The binder, a nanobody, covers a surface of FMN-dependent NADH-azoreductase from an unclassified Bartonella, where a partly helical stretch lies beside strands and their connecting loop. Every effect on binding described here is computed, as is every structure, and none is measured.

Target sequence: MRLLHIKVSQDLEGSSSRKASAYLVDKLKALHPDISETIIDLAQNPLPHLDSAMITAIFTKPELRNEAQWELLKKSDELVDQLFNHEILVISSPIYNLGLPSVLKAWFDHVTRAGRTFAFKSDGTKTGLVHNLKAFCVFSTGSIFSAGPFVSDDQFTPYVRVALEYIGIKDLTNFRIEGTQDAKTRDTALAHGLKQIDHFFEV

Starting nanobody: QVQLAESGGGLVQPGGSLRLSCSASGGILSFFDMGWYRQAPGKQRELVASIAGGGPSITNYADSVKGRFTISRDNVEKRVYLEMNNLKPEDTAVYYCNADISLDNYWGQGTQVTVSS

Residues are numbered sequentially along each chain, not by an antibody scheme. Each mutant is built on the best design so far, the incumbent, and compared with it.

## S50->G

Binder S50, in CDR2, rests against target K61. What happens when S50->G removes its side chain?

Predicted binding is essentially unchanged, and the starting design remains the incumbent. Glycine only grazes target L64, and binder D104 loses its hydrogen bond to the backbone of target S122. The serine side chain seems to contribute little.

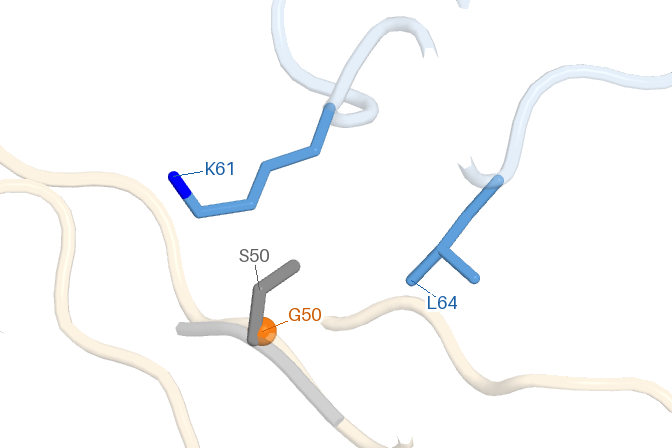
S50->G beside target K61 and L64, with the old side chain in gray, the new one in orange and target residues in blue. Throughout, dashed lines are the polar contacts of just the one model drawn; the text goes by what most predictions agree on, which may be fewer bonds.

## I28->V

In CDR1, binder I28 just brushes target S122, D123 and G124. How does I28->V fare?

It ranks higher and becomes the incumbent. V28 forms a backbone-to-backbone hydrogen bond with target S122 and settles against D123 and G124, although binder D104 loses its bond to the S122 backbone. A shorter side chain probably lets the main chain approach this loop.

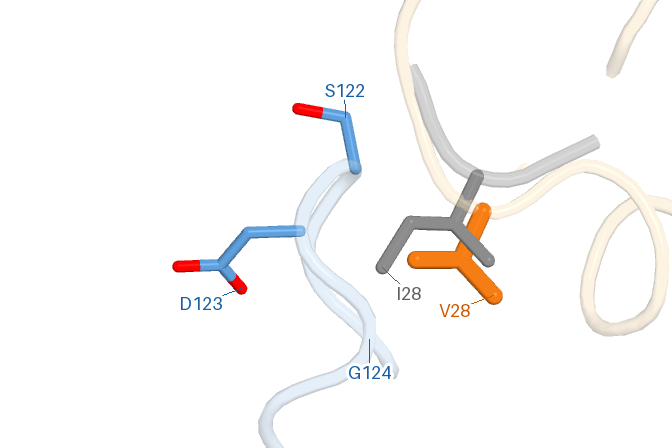
I28->V with target S122, D123 and G124.

## S50->L

Binder S50 now makes only glancing contact with target K61 and L64. What does the larger, hydrophobic side chain of S50->L do?

Predicted binding is reduced, so serine stays. The mutant cannot be placed reliably on the target, leaving its contacts unknown. Leucine may add bulk without offering nearby polar groups a hydrogen-bond partner.

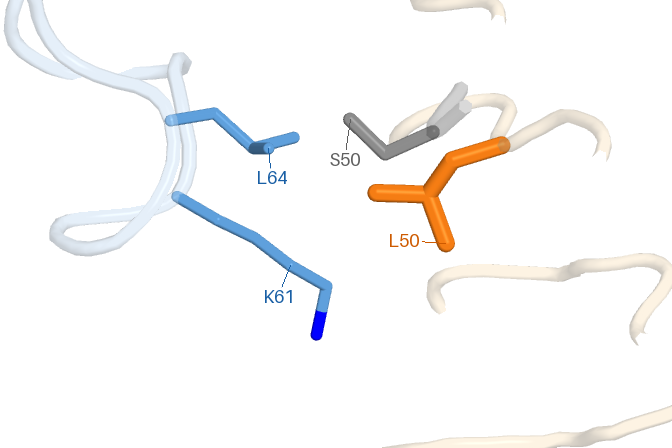
S50->L with target K61 and L64.

## A52->R

Binder A52, in CDR2, lies against target F59. What follows when A52->R puts a long, charged side chain there?

The mutant ranks far lower and is discarded. No dependable binding pose emerges, but a plausible reading is that arginine cannot fit where a methyl group meets the aromatic ring.

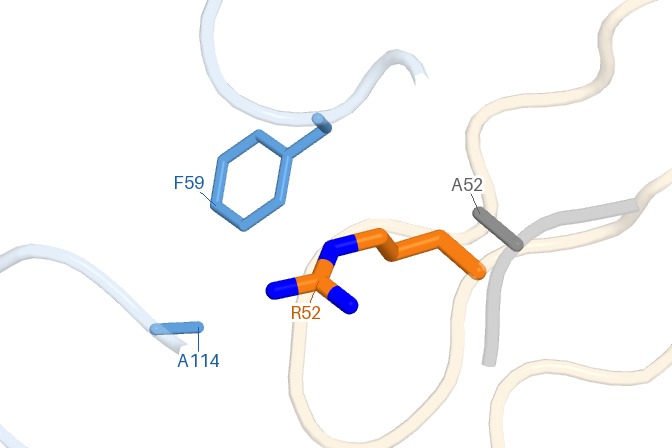
A52->R with target F59 and A114.

## I101->S

Binder I101, in CDR3, sits against target F120 and K121. How does I101->S, a change to a small polar residue, compare?

It is predicted to be advantageous and joins V28 in the incumbent. S101 still touches target F120 and hydrogen-bonds to its backbone. Binder F32 gains contact with target F120 and K121, and binder D33 forms a salt bridge with target K61, while binder F31 leaves target G124. Serine likely helps both by bonding and by making room for its neighbors.

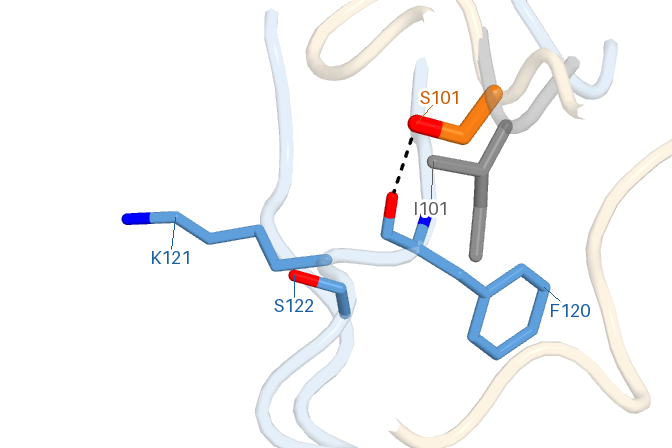
I101->S with target F120, K121 and S122.

## S50->Q

Binder S50 still only skims target K61 and L64. What comes of giving it an amide side chain with S50->Q?

Predicted binding is improved, and Q50 is carried forward. It hydrogen-bonds to the backbone of target F59 and K61 and lies along T60 and K61, though the salt bridge from binder D33 disappears. Since glycine makes no difference and leucine does worse, the gain probably comes from reach combined with a polar tip.

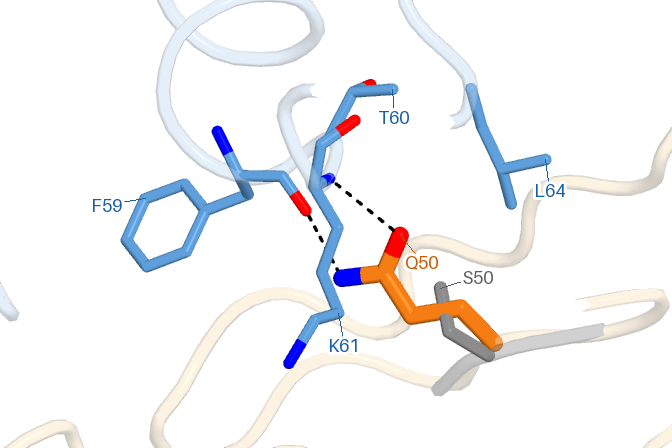
S50->Q with target F59, T60, K61 and L64.

## F31->V

Binder F31, in CDR1, leans on target F120. What is the effect of removing its ring with F31->V?

The mutant ranks about level, and the incumbent stands. V31 touches target F120 and G124, and binder V28 picks up target D123. Meanwhile binder F32 loses target F120 and K121, and binder L103 also loses K121. These gains and losses may cancel.

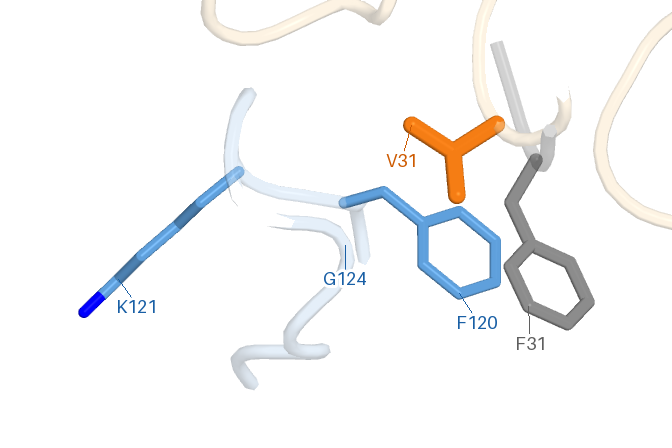
F31->V with target F120, K121 and G124.

## S101->F

Binder S101 touches target F120 and hydrogen-bonds to its backbone. How does S101->F, which brings in another aromatic ring, turn out?

Predicted binding is sharply reduced, and serine is kept. There is no trustworthy pose to inspect. Phenylalanine lacks the hydroxyl and probably crowds the site, consistent with isoleucine also ranking below serine.

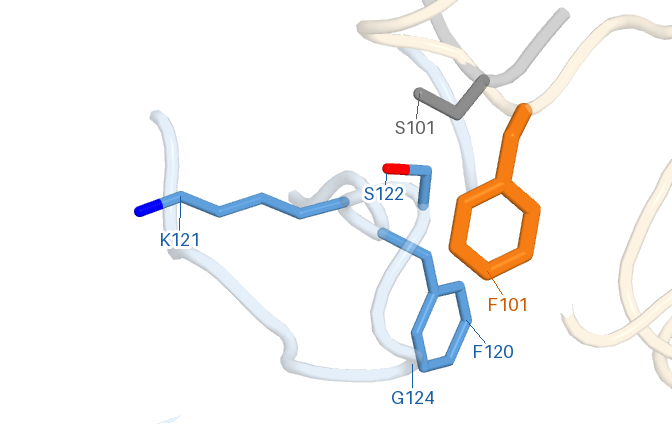
S101->F with target F120, K121, S122 and G124.

## F31->T

Binder F31 has target F120 as its partner. What if F31->T makes it small and polar?

The mutation is predicted to be tolerated, but does not displace the incumbent. T31 still meets target F120, and binder V28 gains target D123. Binder F32 loses target F120, and binder L103 loses target K121 and L129. Taken with the valine result, this suggests that position 31 does not need a ring.

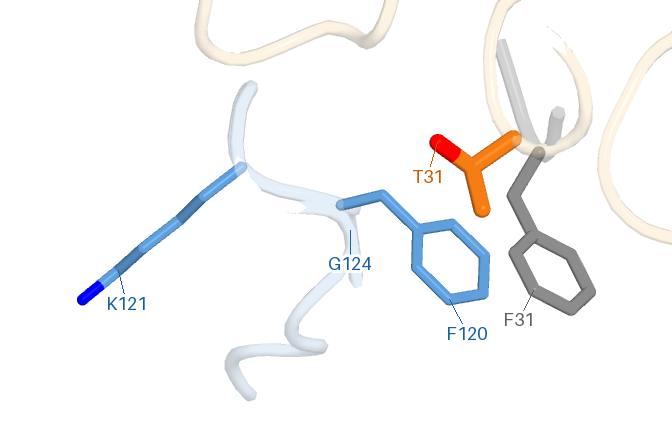
F31->T with target F120, K121 and G124.

## D100->E

Binder D100, in CDR3, forms a salt bridge with target K61. How does D100->E, with the same charge on a longer side chain, rank?

It ranks far lower, so aspartate stays. The mutant's position on the target is too uncertain to assign contacts. Charge alone is apparently insufficient, and the extra methylene may carry the carboxylate out of place.

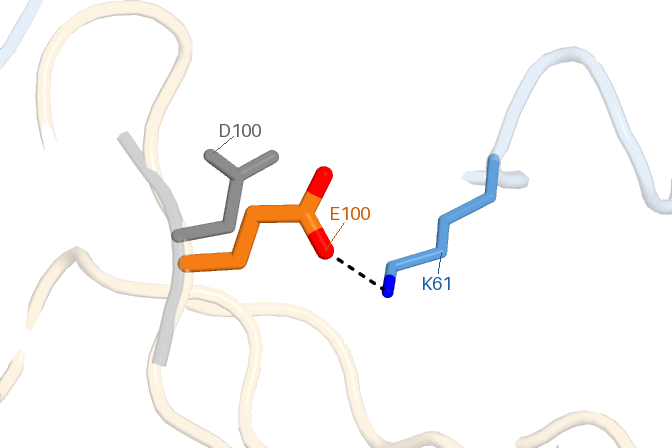
D100->E with target K61.

## D100->Y

What happens when D100->Y swaps the binder's salt-bridge partner for target K61 for an aromatic residue?

This is predicted to be severely damaging, and the mutant is dropped. Y100 rests against target K61 but cannot pair with its charge. Together with the glutamate result, this suggests that the site needs both a negative charge and aspartate's short reach.

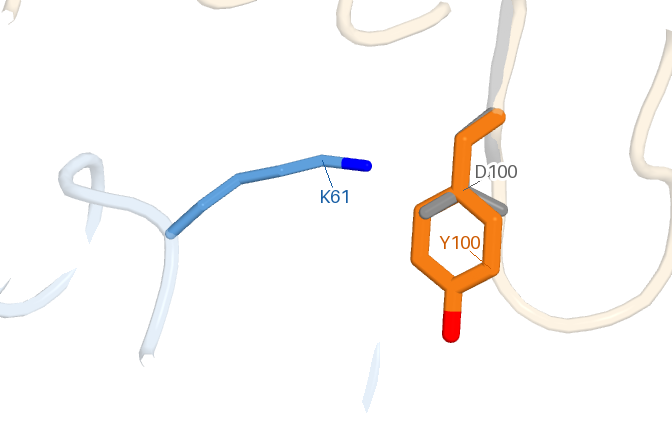
D100->Y with target K61.

## A52->M

Binder A52 presents its methyl group to target F59. What does A52->M, flexible and hydrophobic, do at that contact?

Predicted binding is greatly reduced, and alanine remains. The modelling yields no convincing arrangement of the complex. Because uncharged methionine and charged arginine both fare so poorly, size is the likeliest problem.

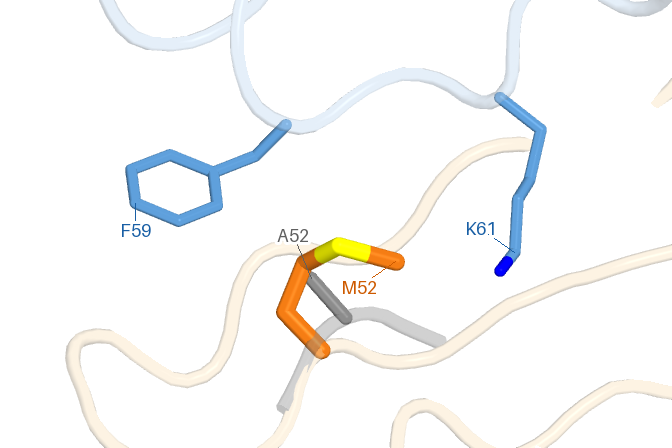
A52->M with target F59 and K61.

## D104->T

In the incumbent, binder D104 of CDR3 hydrogen-bonds to both the backbone and the side chain of target S122. Where does D104->T leave the design?

It ranks lower and is not kept. T104 has no stable contact with the target. Binder Y106 loses its hydrogen bond to target S122, and binder S102 and L103 lose target G115 and L129, respectively. Gains elsewhere, including a hydrogen bond from binder Y37 to target K61, apparently cannot make up for the looser hold on S122.

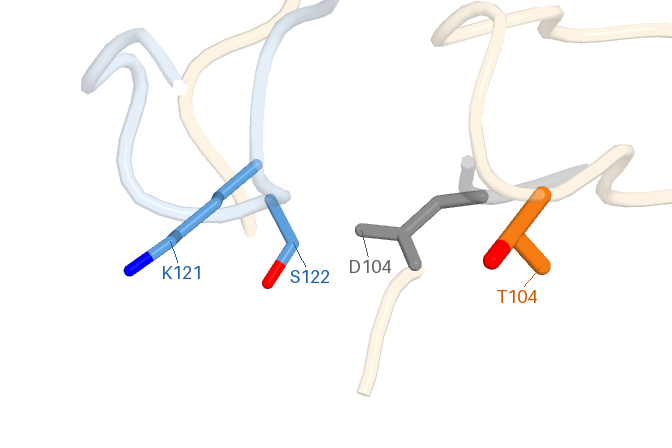
D104->T with target K121 and S122.

## G27->H

Binder G27, in CDR1, scarcely reaches target S122. What results from adding a side chain with G27->H?

The mutation is predicted to be damaging, so glycine stays. H27 meets target D123 and CDR3 gains some contacts, but binder V28 loses its backbone bond to target S122 and its contact with G124. Binder F32 also parts from target K121. Glycine may permit the loop shape that positions V28.

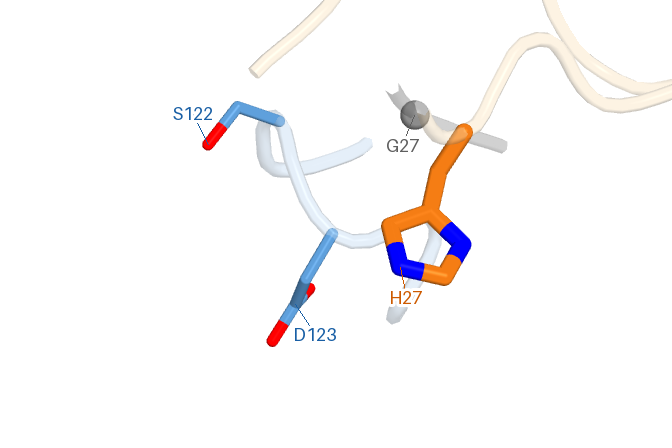
G27->H with target S122 and D123.

## Y106->Q

Binder Y106, in CDR3, lies against target S122 and hydrogen-bonds to it. How does Y106->Q affect the design?

Predicted binding is reduced, and tyrosine is retained. Q106 finds no lasting partner. Binder F32 loses target F120 and K121, and binder S102 loses target G115, although binder L103 and D104 gain some packing. Glutamine can form hydrogen bonds, but it probably lacks the reach and rigidity needed here.

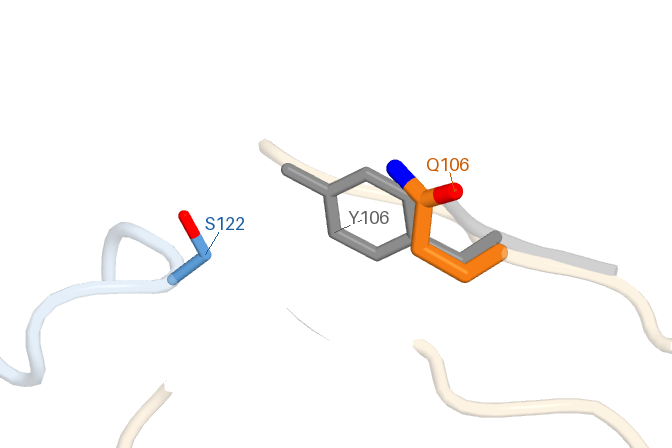
Y106->Q with target S122.

## V28->Q

Binder V28 bonds backbone to backbone with target S122 and touches G124. What difference does V28->Q make?

The ranking is about the same, and valine stays in the incumbent. Q28 preserves both interactions and also contacts target D123. The main-chain bond seems to matter more than whether the side chain is hydrophobic or polar.

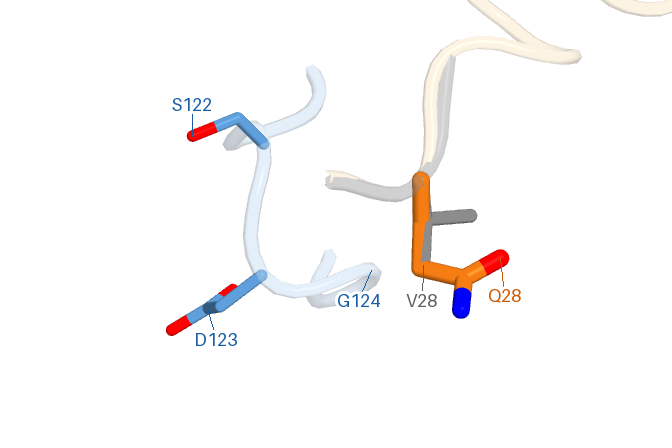
V28->Q with target S122, D123 and G124.

## L103->N

Binder L103, in CDR3, nestles among target A119, K121, T127 and L129. How does L103->N, similar in size but polar, compare?

The mutant ranks lower and is set aside. N103 keeps only target T127, and binder D104 loses a hydrogen bond to target S122. This patch of largely nonpolar groups, including the lysine's hydrocarbon stem, likely suits leucine better than an amide.

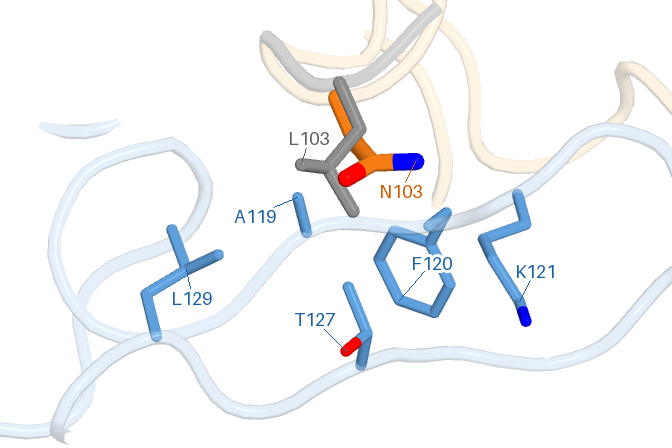
L103->N with target A119, F120, K121, T127 and L129.

## V28->L

With binder V28 bonded to the backbone of target S122 and resting on G124, what does V28->L bring?

Predicted binding is reduced, and the incumbent holds. L28 still touches target G124, but the backbone bond is gone, and binder F32 and L103 lose target F120 and L129, respectively. Valine and glutamine support that bond while isoleucine and leucine do not, so the obstacle may be branched hydrophobic bulk beyond valine's, more than length.

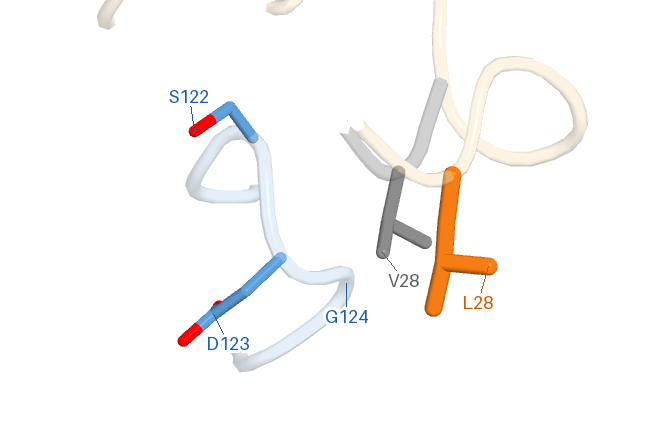
V28->L with target S122, D123 and G124.

## The resulting design

The best design overall carries I28->V, S50->Q and I101->S. It ranks far higher than the start, and its interface is predicted with moderate confidence.

Final nanobody: QVQLAESGGGLVQPGGSLRLSCSASGGVLSFFDMGWYRQAPGKQRELVAQIAGGGPSITNYADSVKGRFTISRDNVEKRVYLEMNNLKPEDTAVYYCNADSSLDNYWGQGTQVTVSS

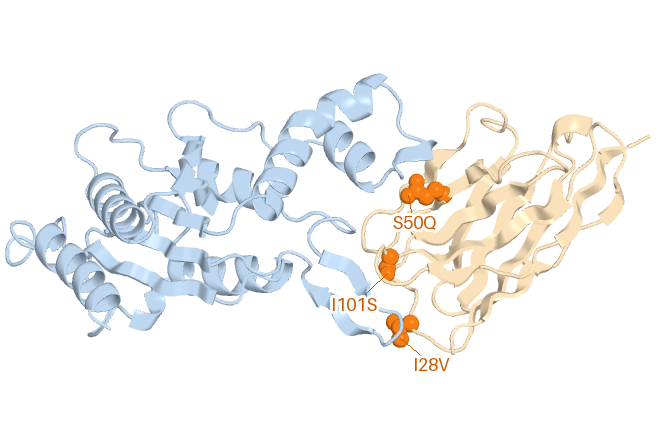
The whole final complex, with the target in pale blue, the binder in pale orange and the side chains that differ from the start as orange spheres.

## What does this target want from a binder?

The predictions favor hydrogen bonds to the target's exposed backbone, which each retained mutation adds. Around target F59 to K61, they favor a long polar side chain, glutamine, at binder position 50, a small alanine at 52, and aspartate at 100 to pair with the lysine. Binder L47, P56, I58 and N60 also line this side of the interface, but are untested.

Along target A119 to L129, the preference is for a small hydrogen-bonding residue at binder position 101 and a hydrophobic one at 103. Target S122 is a focal point, held by binder D104, Y106 and the backbone of position 28, where valine or glutamine serves, with glycine before it at 27. Binder position 31 is permissive, accepting valine or threonine in place of phenylalanine.

The changes most to be avoided, by prediction, are bulk at binder position 52, a ring at 101 and replacement of D100, even by glutamate. Leucine at 28 or 50, histidine at 27, asparagine at 103 and loss of the side chains that hold target S122 carry smaller but clear predicted costs.